Client: My target is cytidine deaminase from Actinomycetes, possibly just one domain of it: MESGFPAAEGFPGAAAMLLADDTVLVGTAPEVLNAGVELCHETEPFCAAYRMGQRLVASICLARHPDGRYLVLNPCGVCRERLAIQGPGVMVAVAHPDDPTTPTWKRLKDVHLDYWVTPAE

The starting binder is this nanobody: QVQLVESGGGLVQPGGSLRLSCAASGSYDDYLLRGWYRQAPGEQRESVASMTSDGETYYADSVKGRFTISRDNAKNTVALQMNSLKPEDTAVYYCHALVLEEEELEIYWGQGTQVTVSS

Structure prediction before any mutation:
């Protein structure tokens, strides 16, 4: 699936996060003038959870493909780092290797290869 | 497949206490949340209390200080201690679990147990 990721260019997207109290928060990435201050879709719900004093238990990021499908976006390095304060057990969605519209859920620690902070397990 | 069975509901006077229990059976590798919802007649189901797999607890504002969620991992049960009950707490109480199965998140619900608070 190769040119099949053109939705990554200038496409609308959203993140959804599940809080430990069963609340679902959503977020989108705001437009900015300077790319150095871009925010990920996850930033809004991440900040809201912090303000609410709530723990995040799961996160998914989606992009709308021009053909109408919603594709699962793997969390980028910045998003993985941002989520780390919530604990190594936070569930993150990654795209199923055979179908990018199907999420596969993994623990954050399992997508942090050789991460600089060792989880207390 | 996970099966959830609630017990402990009943009729109680205002100010009284009840303890609900939810036993989970079946196989699951990992869970994210277990907890309790309730639904009163004519209302939508609302979250009452929840617990993460590492033991953190969260409560709806309407029940904070009166309800306590706890667990017994050896018996694979989650309990809800309900104190200082009010007529507004009258509802069918459902336990639920958000579970990871084969890399998919699944939600399971129990059958519900009635709690009635009335004089």
């Amino acid at each position: 699936m190769e040119s099949g990721f053109p939705a990554a260019e200038g496409f609308p997207g959203a993140a959804a996060m599940l809080l430990a109290d069963d609340t679902v928060l959503v977020g989108t990435a705001p437009e900015v003038l300077n790319a150095g201050v871009e925010l990920c879709h996850e930033t809004e719900p991440f900040c809201a959870a912090y303000r609410m004093g709530q723990r995040l238990v799961a996160s998914i990021c989606l992009a709308r493909h021009p053909d109408g499908r919603y594709l699962v976006l793997n969390p980028c390095g910045v998003c993985r780092e941002r989520l780390a304060i919530q604990g190594p057990g936070v569930m993150v969605a990654v795209a199923h290797p055979d179908d990018p519209t199907t999420p596969t859920w993994k623990r954050l620690k399992d997508v942090h290869l050789d991460y600089w902070v060792t989880p207390a397990e | 497949q996970v099966q959830l069975v609630e017990s402990g509901g009943g009729l109680v006077q205002p100010g009284g206490s009840l303890r609900l229990s939810c036993a989970a059976s079946g196989s699951y590798d990992d869970y994210l949340l277990r907890g309790w919802y309730r639904q009163a007649p004519g209302e939508q189901r609302e979250s009452v209390a929840s617990m993460t797999s590492d033991g953190e607890t969260y409560y709806a504002d309407s029940v904070k200080g009166r309800f306590t969620i706890s667990r017994d991992n050896a018996k694979n049960t989650v309990a809800l201690q309900m104190n200082s009950l009010k007529p507004e707490d009258t509802a069918v109480y459902y336990c639920h679990a958000l579970v990871l199965e084969e890399e998919e998140l699944e939600i399971y619900w129990g059958q519900g147990t009635q709690v009635t608070v009335s004089s």

What is the site like?

Consultant: The target's strands offer hydrophobic L18, V57, M91 and W105, along with charged D22, K106 and R107. Its loops add A20, D21, Q54, R55 and L56. The structures and the effect of every substitution are computed predictions, not measurements. Numbering is sequential along each chain, with no antibody scheme.

Client: The first variant has L to Y at position 32 in CDR1 and E to Y at position 103 in CDR3. How does it fare?

Consultant: The starting nanobody has no reliable placement on the target, so neither old residue has assignable contacts. The pair is predicted to be deleterious. The variant cannot be placed either, leaving no structural explanation, and the start remains the parent.

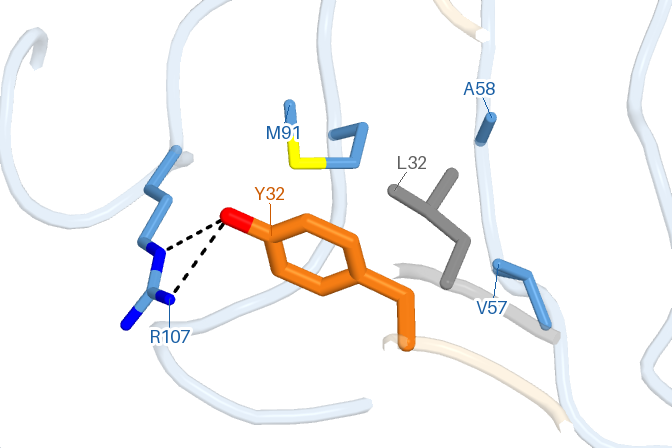
L to Y at position 32 is shown near target V57, M91 and R107, with the old side chain gray, the new one orange and target residues blue. Only one of the repeated predictions is pictured each time, with dashes for its possible hydrogen bonds; the description keeps to bonds found in a majority of the models.

Client: What about T to F at position 52 in CDR2, with L to Y at position 98 in CDR3?

Consultant: This is predicted to be beneficial and becomes the parent. A defined complex appears: F52 lies against target A20, R55 and V57, while Y98 meets target L18 and hydrogen-bonds to D22. Both rings plausibly cover exposed nonpolar surface, though their shares cannot be separated.

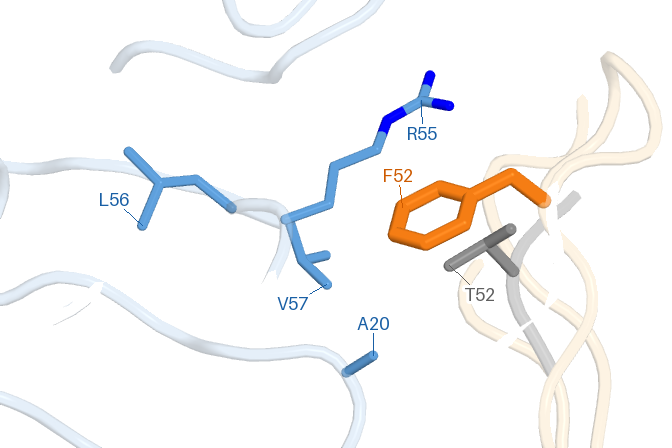
T to F at position 52 is shown with target A20, R55, L56 and V57.

Client: And L to Y at position 33, Y to D at 58 and Y to M at 98?

Consultant: L33 in CDR1 touches target A20, Y58 in CDR2 covers target A20, D21 and Q54, and Y98 reaches target L18 and D22. The set is predicted to be strongly deleterious. The defined placement disappears, perhaps because two interface rings go and an aspartate arrives near the target's acidic D21.

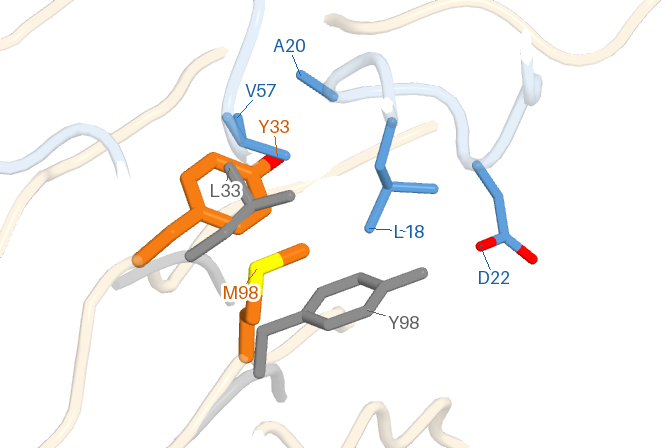
Y to M at position 98 and L to Y at 33 appear with target L18, A20, D22 and V57.

Client: What does Y to V at position 98 do alone?

Consultant: Giving up the tyrosine on target L18 and D22 is predicted to be deleterious. The nanobody no longer docks convincingly. Valine is hydrophobic too, so the position probably needs tyrosine's reach, ring or hydroxyl.

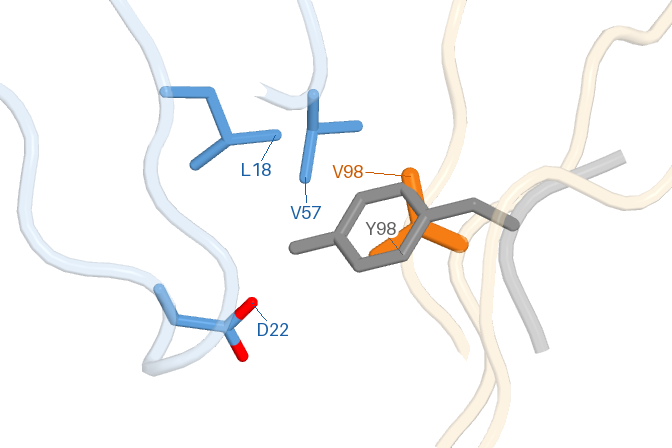
Y to V at position 98 is shown with target L18, D22 and V57.

Client: How about L to N at position 32, F to P at 52 and Y to G at 58?

Consultant: L32 rests on target M91, while F52 and Y58 both meet target A20 and its surroundings. The prediction is strongly deleterious, with no dependable complex. Three large contact surfaces shrink at once, and proline and glycine may also disturb CDR2's shape.

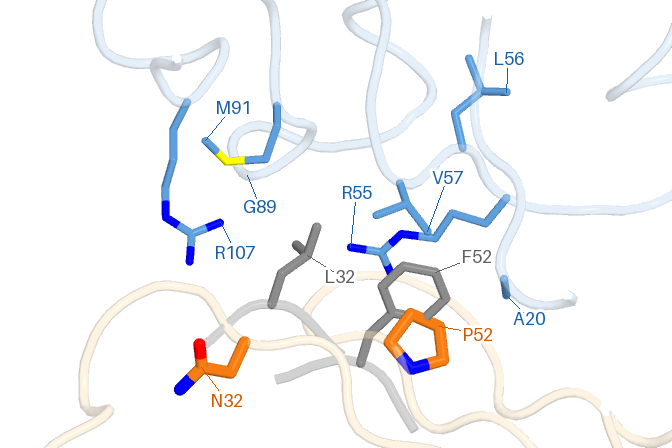
F to P at position 52 and L to N at 32 are overlaid on the parent's pose, near target A20, R55, V57 and M91.

Client: And L to P at position 100 in CDR3?

Consultant: L100 contacts target M91 and W105. The substitution is predicted to be neutral, so the parent keeps leucine. Proline retains target M91 and meets R107 in place of W105, suggesting some latitude in nonpolar shape here.

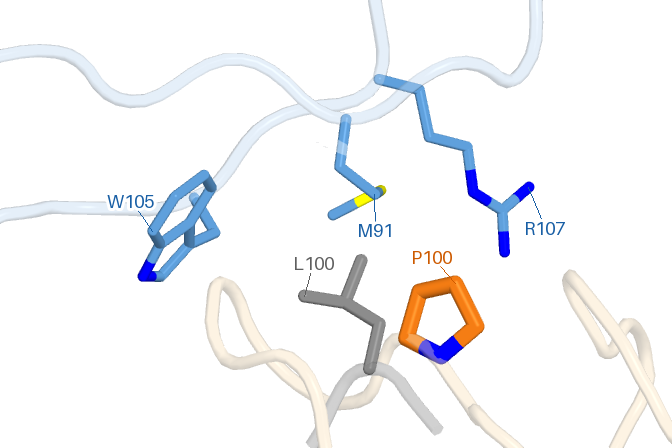
L to P at position 100 appears with target M91, W105 and R107.

Client: In the same loop, what about L to D at position 105?

Consultant: The binder's L105 leans on the target's W105. Aspartate is predicted to be strongly deleterious, and the placement becomes uncertain. A short, charged side chain is probably costly to strip of water and a poor partner for that indole ring.

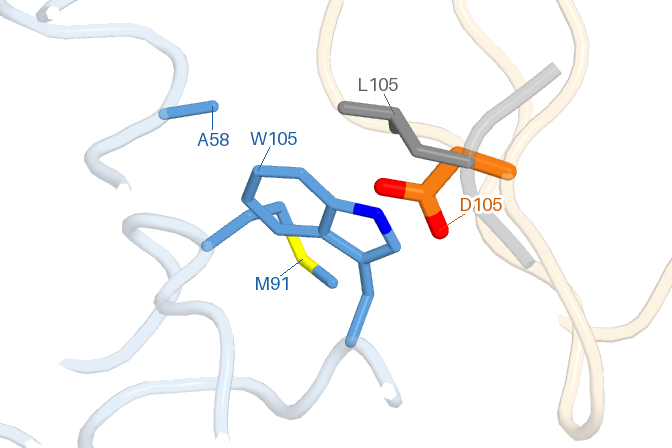
L to D at position 105 is overlaid on the parent's pose, beside target A58, M91 and W105.

Client: And E to D at position 103?

Consultant: E103 touches target T104 and makes a backbone-to-backbone hydrogen bond with target W105. The predicted effect is neutral, and glutamate stays. Aspartate preserves both contacts, which makes sense because a main-chain bond need not depend on side-chain length.

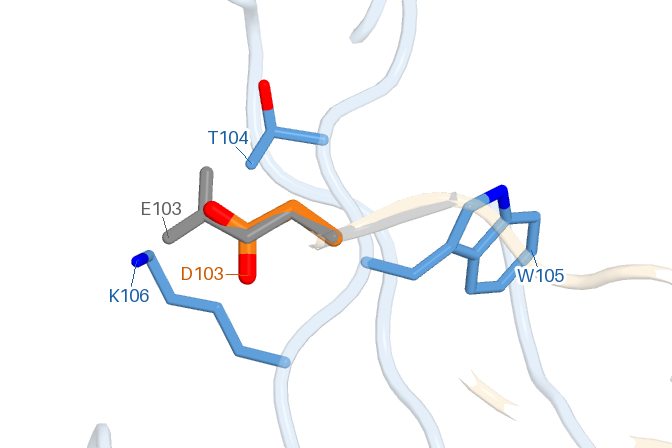
E to D at position 103 is shown with target T104, W105 and K106.

Client: Suppose L to Y at position 32 and E to Y at 103 come with F to T at 52?

Consultant: L32 meets target M91, E103 lies along target T104 and W105, and F52 covers target A20, R55 and V57. The combination is predicted to be deleterious. No clear docking remains. Losing the F52 ring is a plausible cause, but it is not isolated.

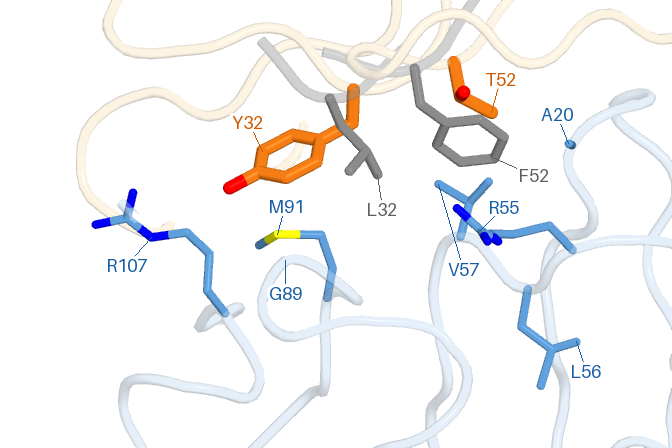
L to Y at position 32 and F to T at 52 appear with target A20, R55, V57 and M91.

Client: What about S to D at position 53 in CDR2?

Consultant: S53 has no lasting contact with the target. This substitution is predicted to be beneficial and is carried forward. D53 forms a salt bridge with target R107, and as nothing else is substituted, that charge pairing is the likely reason.

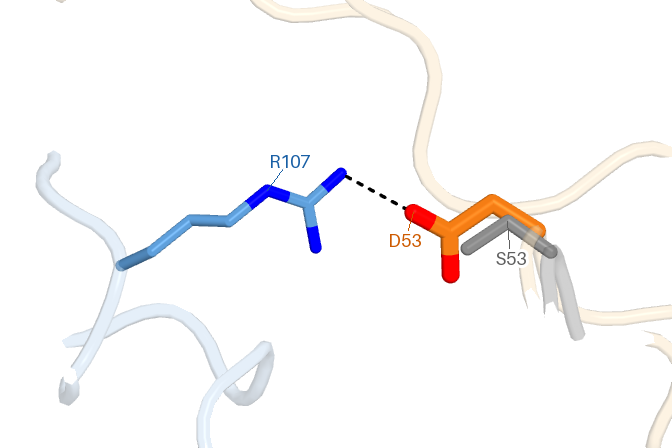
S to D at position 53 is shown with target R107.

Client: Next is L to Y at position 32, R to M at 34 and I to H at 107.

Consultant: L32 touches target M91, while the binder's R34 in CDR1 and I107 in CDR3 have no consistent partners. Predicted to be beneficial, this variant becomes the parent. Y32 hydrogen-bonds to the backbone of target V57 and contacts V57, G89, M91 and R107, while binder M34 and H107 remain unengaged.

In the framework, Y37 gains a hydrogen bond to target D22, and S47 one to the backbone of target A20. Some contacts go, including binder E56's salt bridge to target R55. Y32 is the most visible contributor, though not a proven one. It also appears in two deleterious variants, both lacking F52, so its value may depend on context.

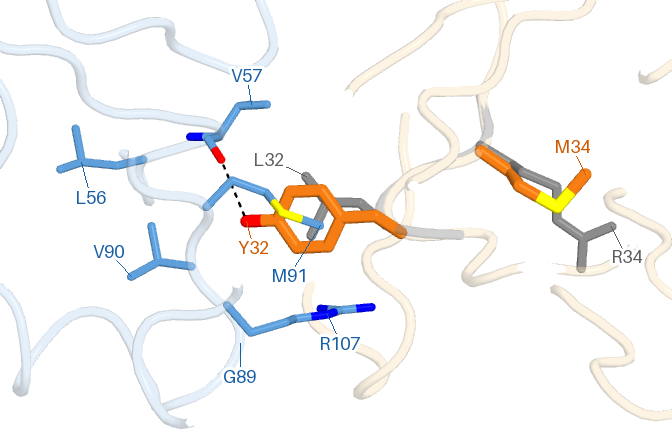
L to Y at position 32 and R to M at 34 appear with target V57, G89, M91 and R107.

Client: What happens with D to W at position 30, D to R at 53 and Y to N at 58?

Consultant: D30 in CDR1 and D53 both form salt bridges with target R107, and Y58 covers target A20, D21 and Q54. Together the substitutions are predicted to be strongly deleterious. W30 still touches that arginine, but R53 has no steady partner and N58 only grazes target A20 and Q54. Both framework hydrogen bonds also go. The lost charge pairing and lost ring probably each matter.

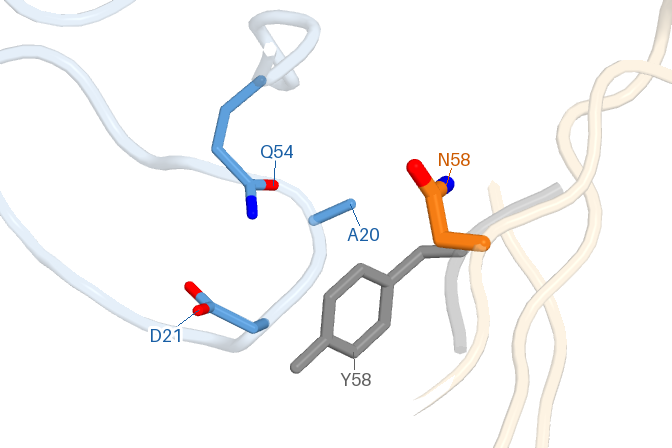
Y to N at position 58 is shown with target A20, D21 and Q54.

Client: And S to R at position 50, Y to S at 58 and E to R at 103?

Consultant: S50 in CDR2 just brushes target A20, Y58 sits on target A20, D21 and Q54, and E103 pairs with the backbone of target W105. This variant is predicted to be deleterious. R50 hydrogen-bonds to the backbone of target A20, but S58 loses contact. R103 keeps its backbone bond while bringing positive charge near target K106. That repulsion and the missing ring may outweigh the gains.

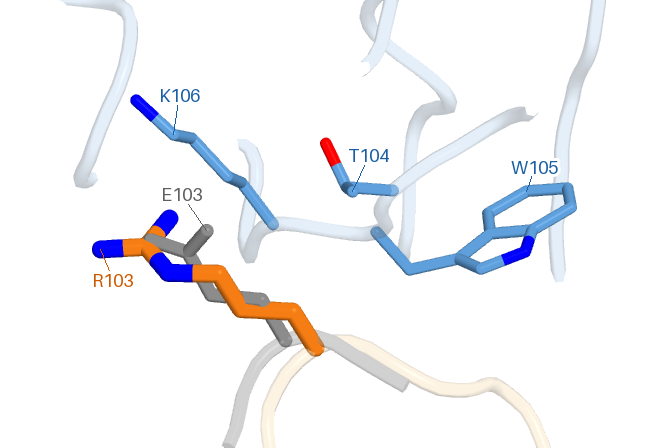
E to R at position 103 appears with target T104, W105 and K106.

Client: How about Y to V at position 31, E to Y at 103 and E to R at 104?

Consultant: Y31 in CDR1 has no stable contact, E103 has its backbone bond to target W105, and E104 skims the same tryptophan. The outcome is predicted to be beneficial, and all three pass into the parent. Y103 keeps the bond and lies against target T104 and K106, while binder V31 and R104 add no contacts. The extra packing may explain the gain, although Y103 is not isolated and does not rescue the earlier variants lacking F52.

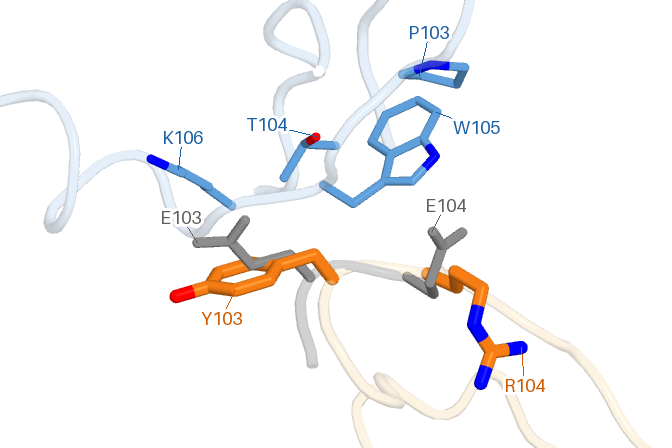
E to Y at position 103 and E to R at 104 appear with target P103, T104, W105 and K106.

Client: What of V to I at position 31, E to V at 56 and T to I at 57?

Consultant: Of these, only E56 in CDR2 engages the target, at R55. The set is predicted to be neutral and is not kept. V56 maintains that contact and the isoleucines make none, so these positions seem permissive.

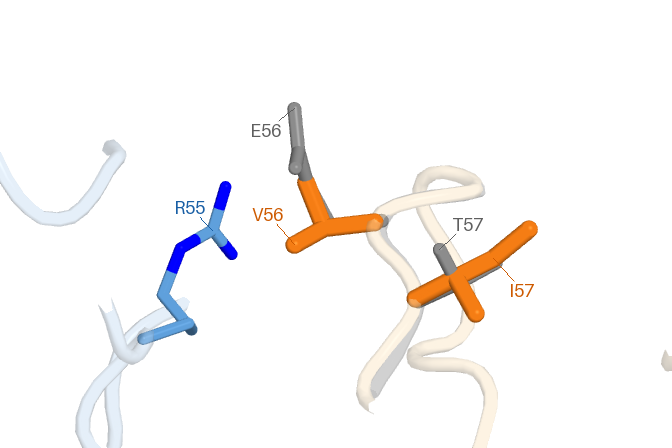
E to V at position 56 and T to I at 57 are shown with target R55.

Client: And Y to S at position 32, Y to P at 98 and Y to R at 103?

Consultant: Y32 engages target V57, M91 and R107, Y98 covers target L18 and V57, and Y103 runs along target T104 to K106. Replacing all three is predicted to be strongly deleterious. S32 and P98 make only glancing contacts, and R103 keeps the backbone bond but stops packing against target K106. Lost aromatic surface is the likely cause, and proline may also distort CDR3.

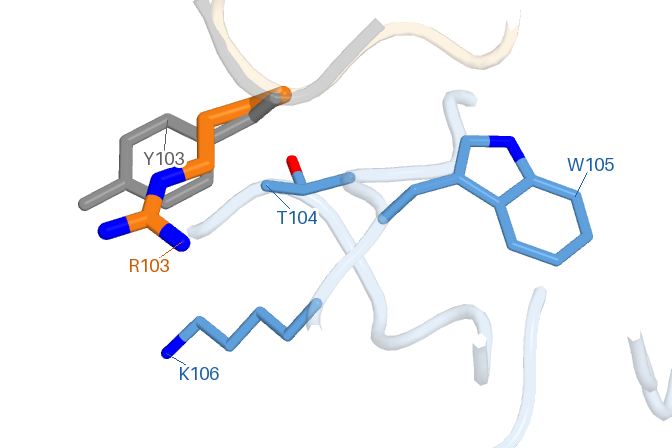
Y to R at position 103 is shown with target T104, W105 and K106.

Client: What about S to G at position 50, E to Q at 56 and L to I at 105?

Consultant: S50 lightly touches target A20, E56 rests on target R55, and L105 contacts target M91 and W105. The predicted effect is deleterious. Local contacts do not readily explain it: G50 loses little, Q56 adds a hydrogen bond to target R55, and I105 keeps both partners. The fit may shift, since Y32's hydrogen bond moves from the target's V57 backbone to that of L56, and binder S47 loses its own.

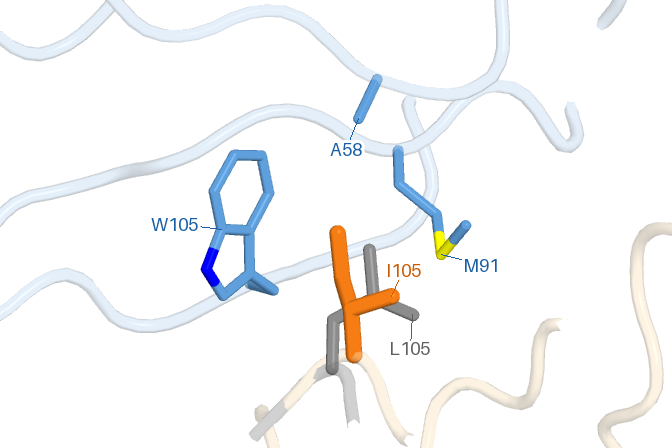
L to I at position 105 appears with target A58, M91 and W105.

Client: And S to N at position 50, F to M at 52 and Y to T at 98?

Consultant: S50 is at the edge of target A20, F52 spans target R55, L56 and V57, and Y98 meets target L18 and V57. These substitutions are predicted to be strongly deleterious. N50 bonds to the backbone of target A20 as binder S47 lets go, M52 retains only target R55, and T98 falls out of contact. Uncovering the hydrophobic patch probably does the damage.

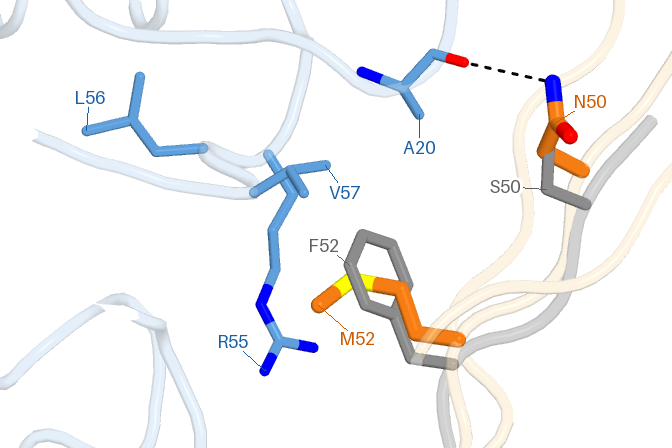
F to M at position 52 and S to N at 50 appear with target A20, R55, L56 and V57.

Client: How do D to R at position 54, R to F at 104 and L to E at 105 fare?

Consultant: D54 in CDR2 forms a salt bridge with target R55, R104 grazes target W105, and L105 sits against target M91 and W105. The variant is predicted to be strongly deleterious and has no credible placement. R54 may repel the target's arginine, and an acid at binder position 105 echoes the earlier aspartate.

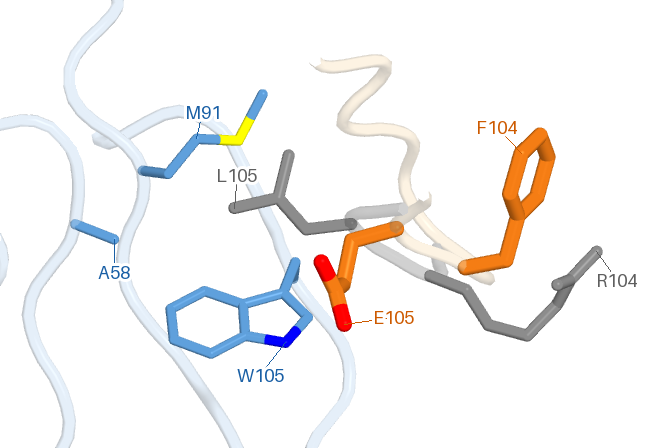
L to E at position 105 and R to F at 104 are overlaid on the parent's pose, near target A58, M91 and W105.

Client: Which design is best overall?

Consultant: It is the parent that acquires V31, Y103 and R104, on top of Y32, M34, F52, D53, Y98 and H107: QVQLVESGGGLVQPGGSLRLSCAASGSYDDVYLMGWYRQAPGEQRESVASMFDDGETYYADSVKGRFTISRDNAKNTVALQMNSLKPEDTAVYYCHAYVLEEYRLEHYWGQGTQVTVSS

It is predicted to be far better than the start, though confidence in its modelled interface is only moderate.

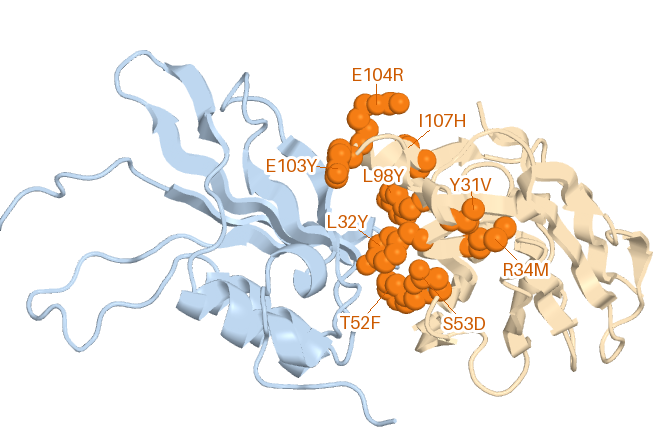
The whole final complex shows the target in pale blue and the binder in pale orange, with side chains that differ from the start as orange spheres.

Client: So what does this target want from a binder?

Consultant: The predictions favor aromatic binder residues around the target's V57: Y32 reaching target M91, F52 along target R55 and L56, and Y98 on target L18. They also favor Y58 over target A20, D21 and Q54, with framework Y37 and S47 hydrogen-bonding nearby. Acids suit the target's arginines, with binder D30 and D53 facing R107 and binder D54 facing R55. In CDR3, they favor leucine at 105 against target M91 and W105, and a backbone bond from position 103, where tyrosine adds packing.

Single substitutions support the choices at binder positions 53, 98 and 105, while the rest are inferred from contacts and combined changes. Positions 31, 56, 57 and 100 appear to allow some variation. The predictions argue against shrinking the interface rings, putting an acid at 105, or placing arginine at 53, 54 or 103, close to the target's own positive charges.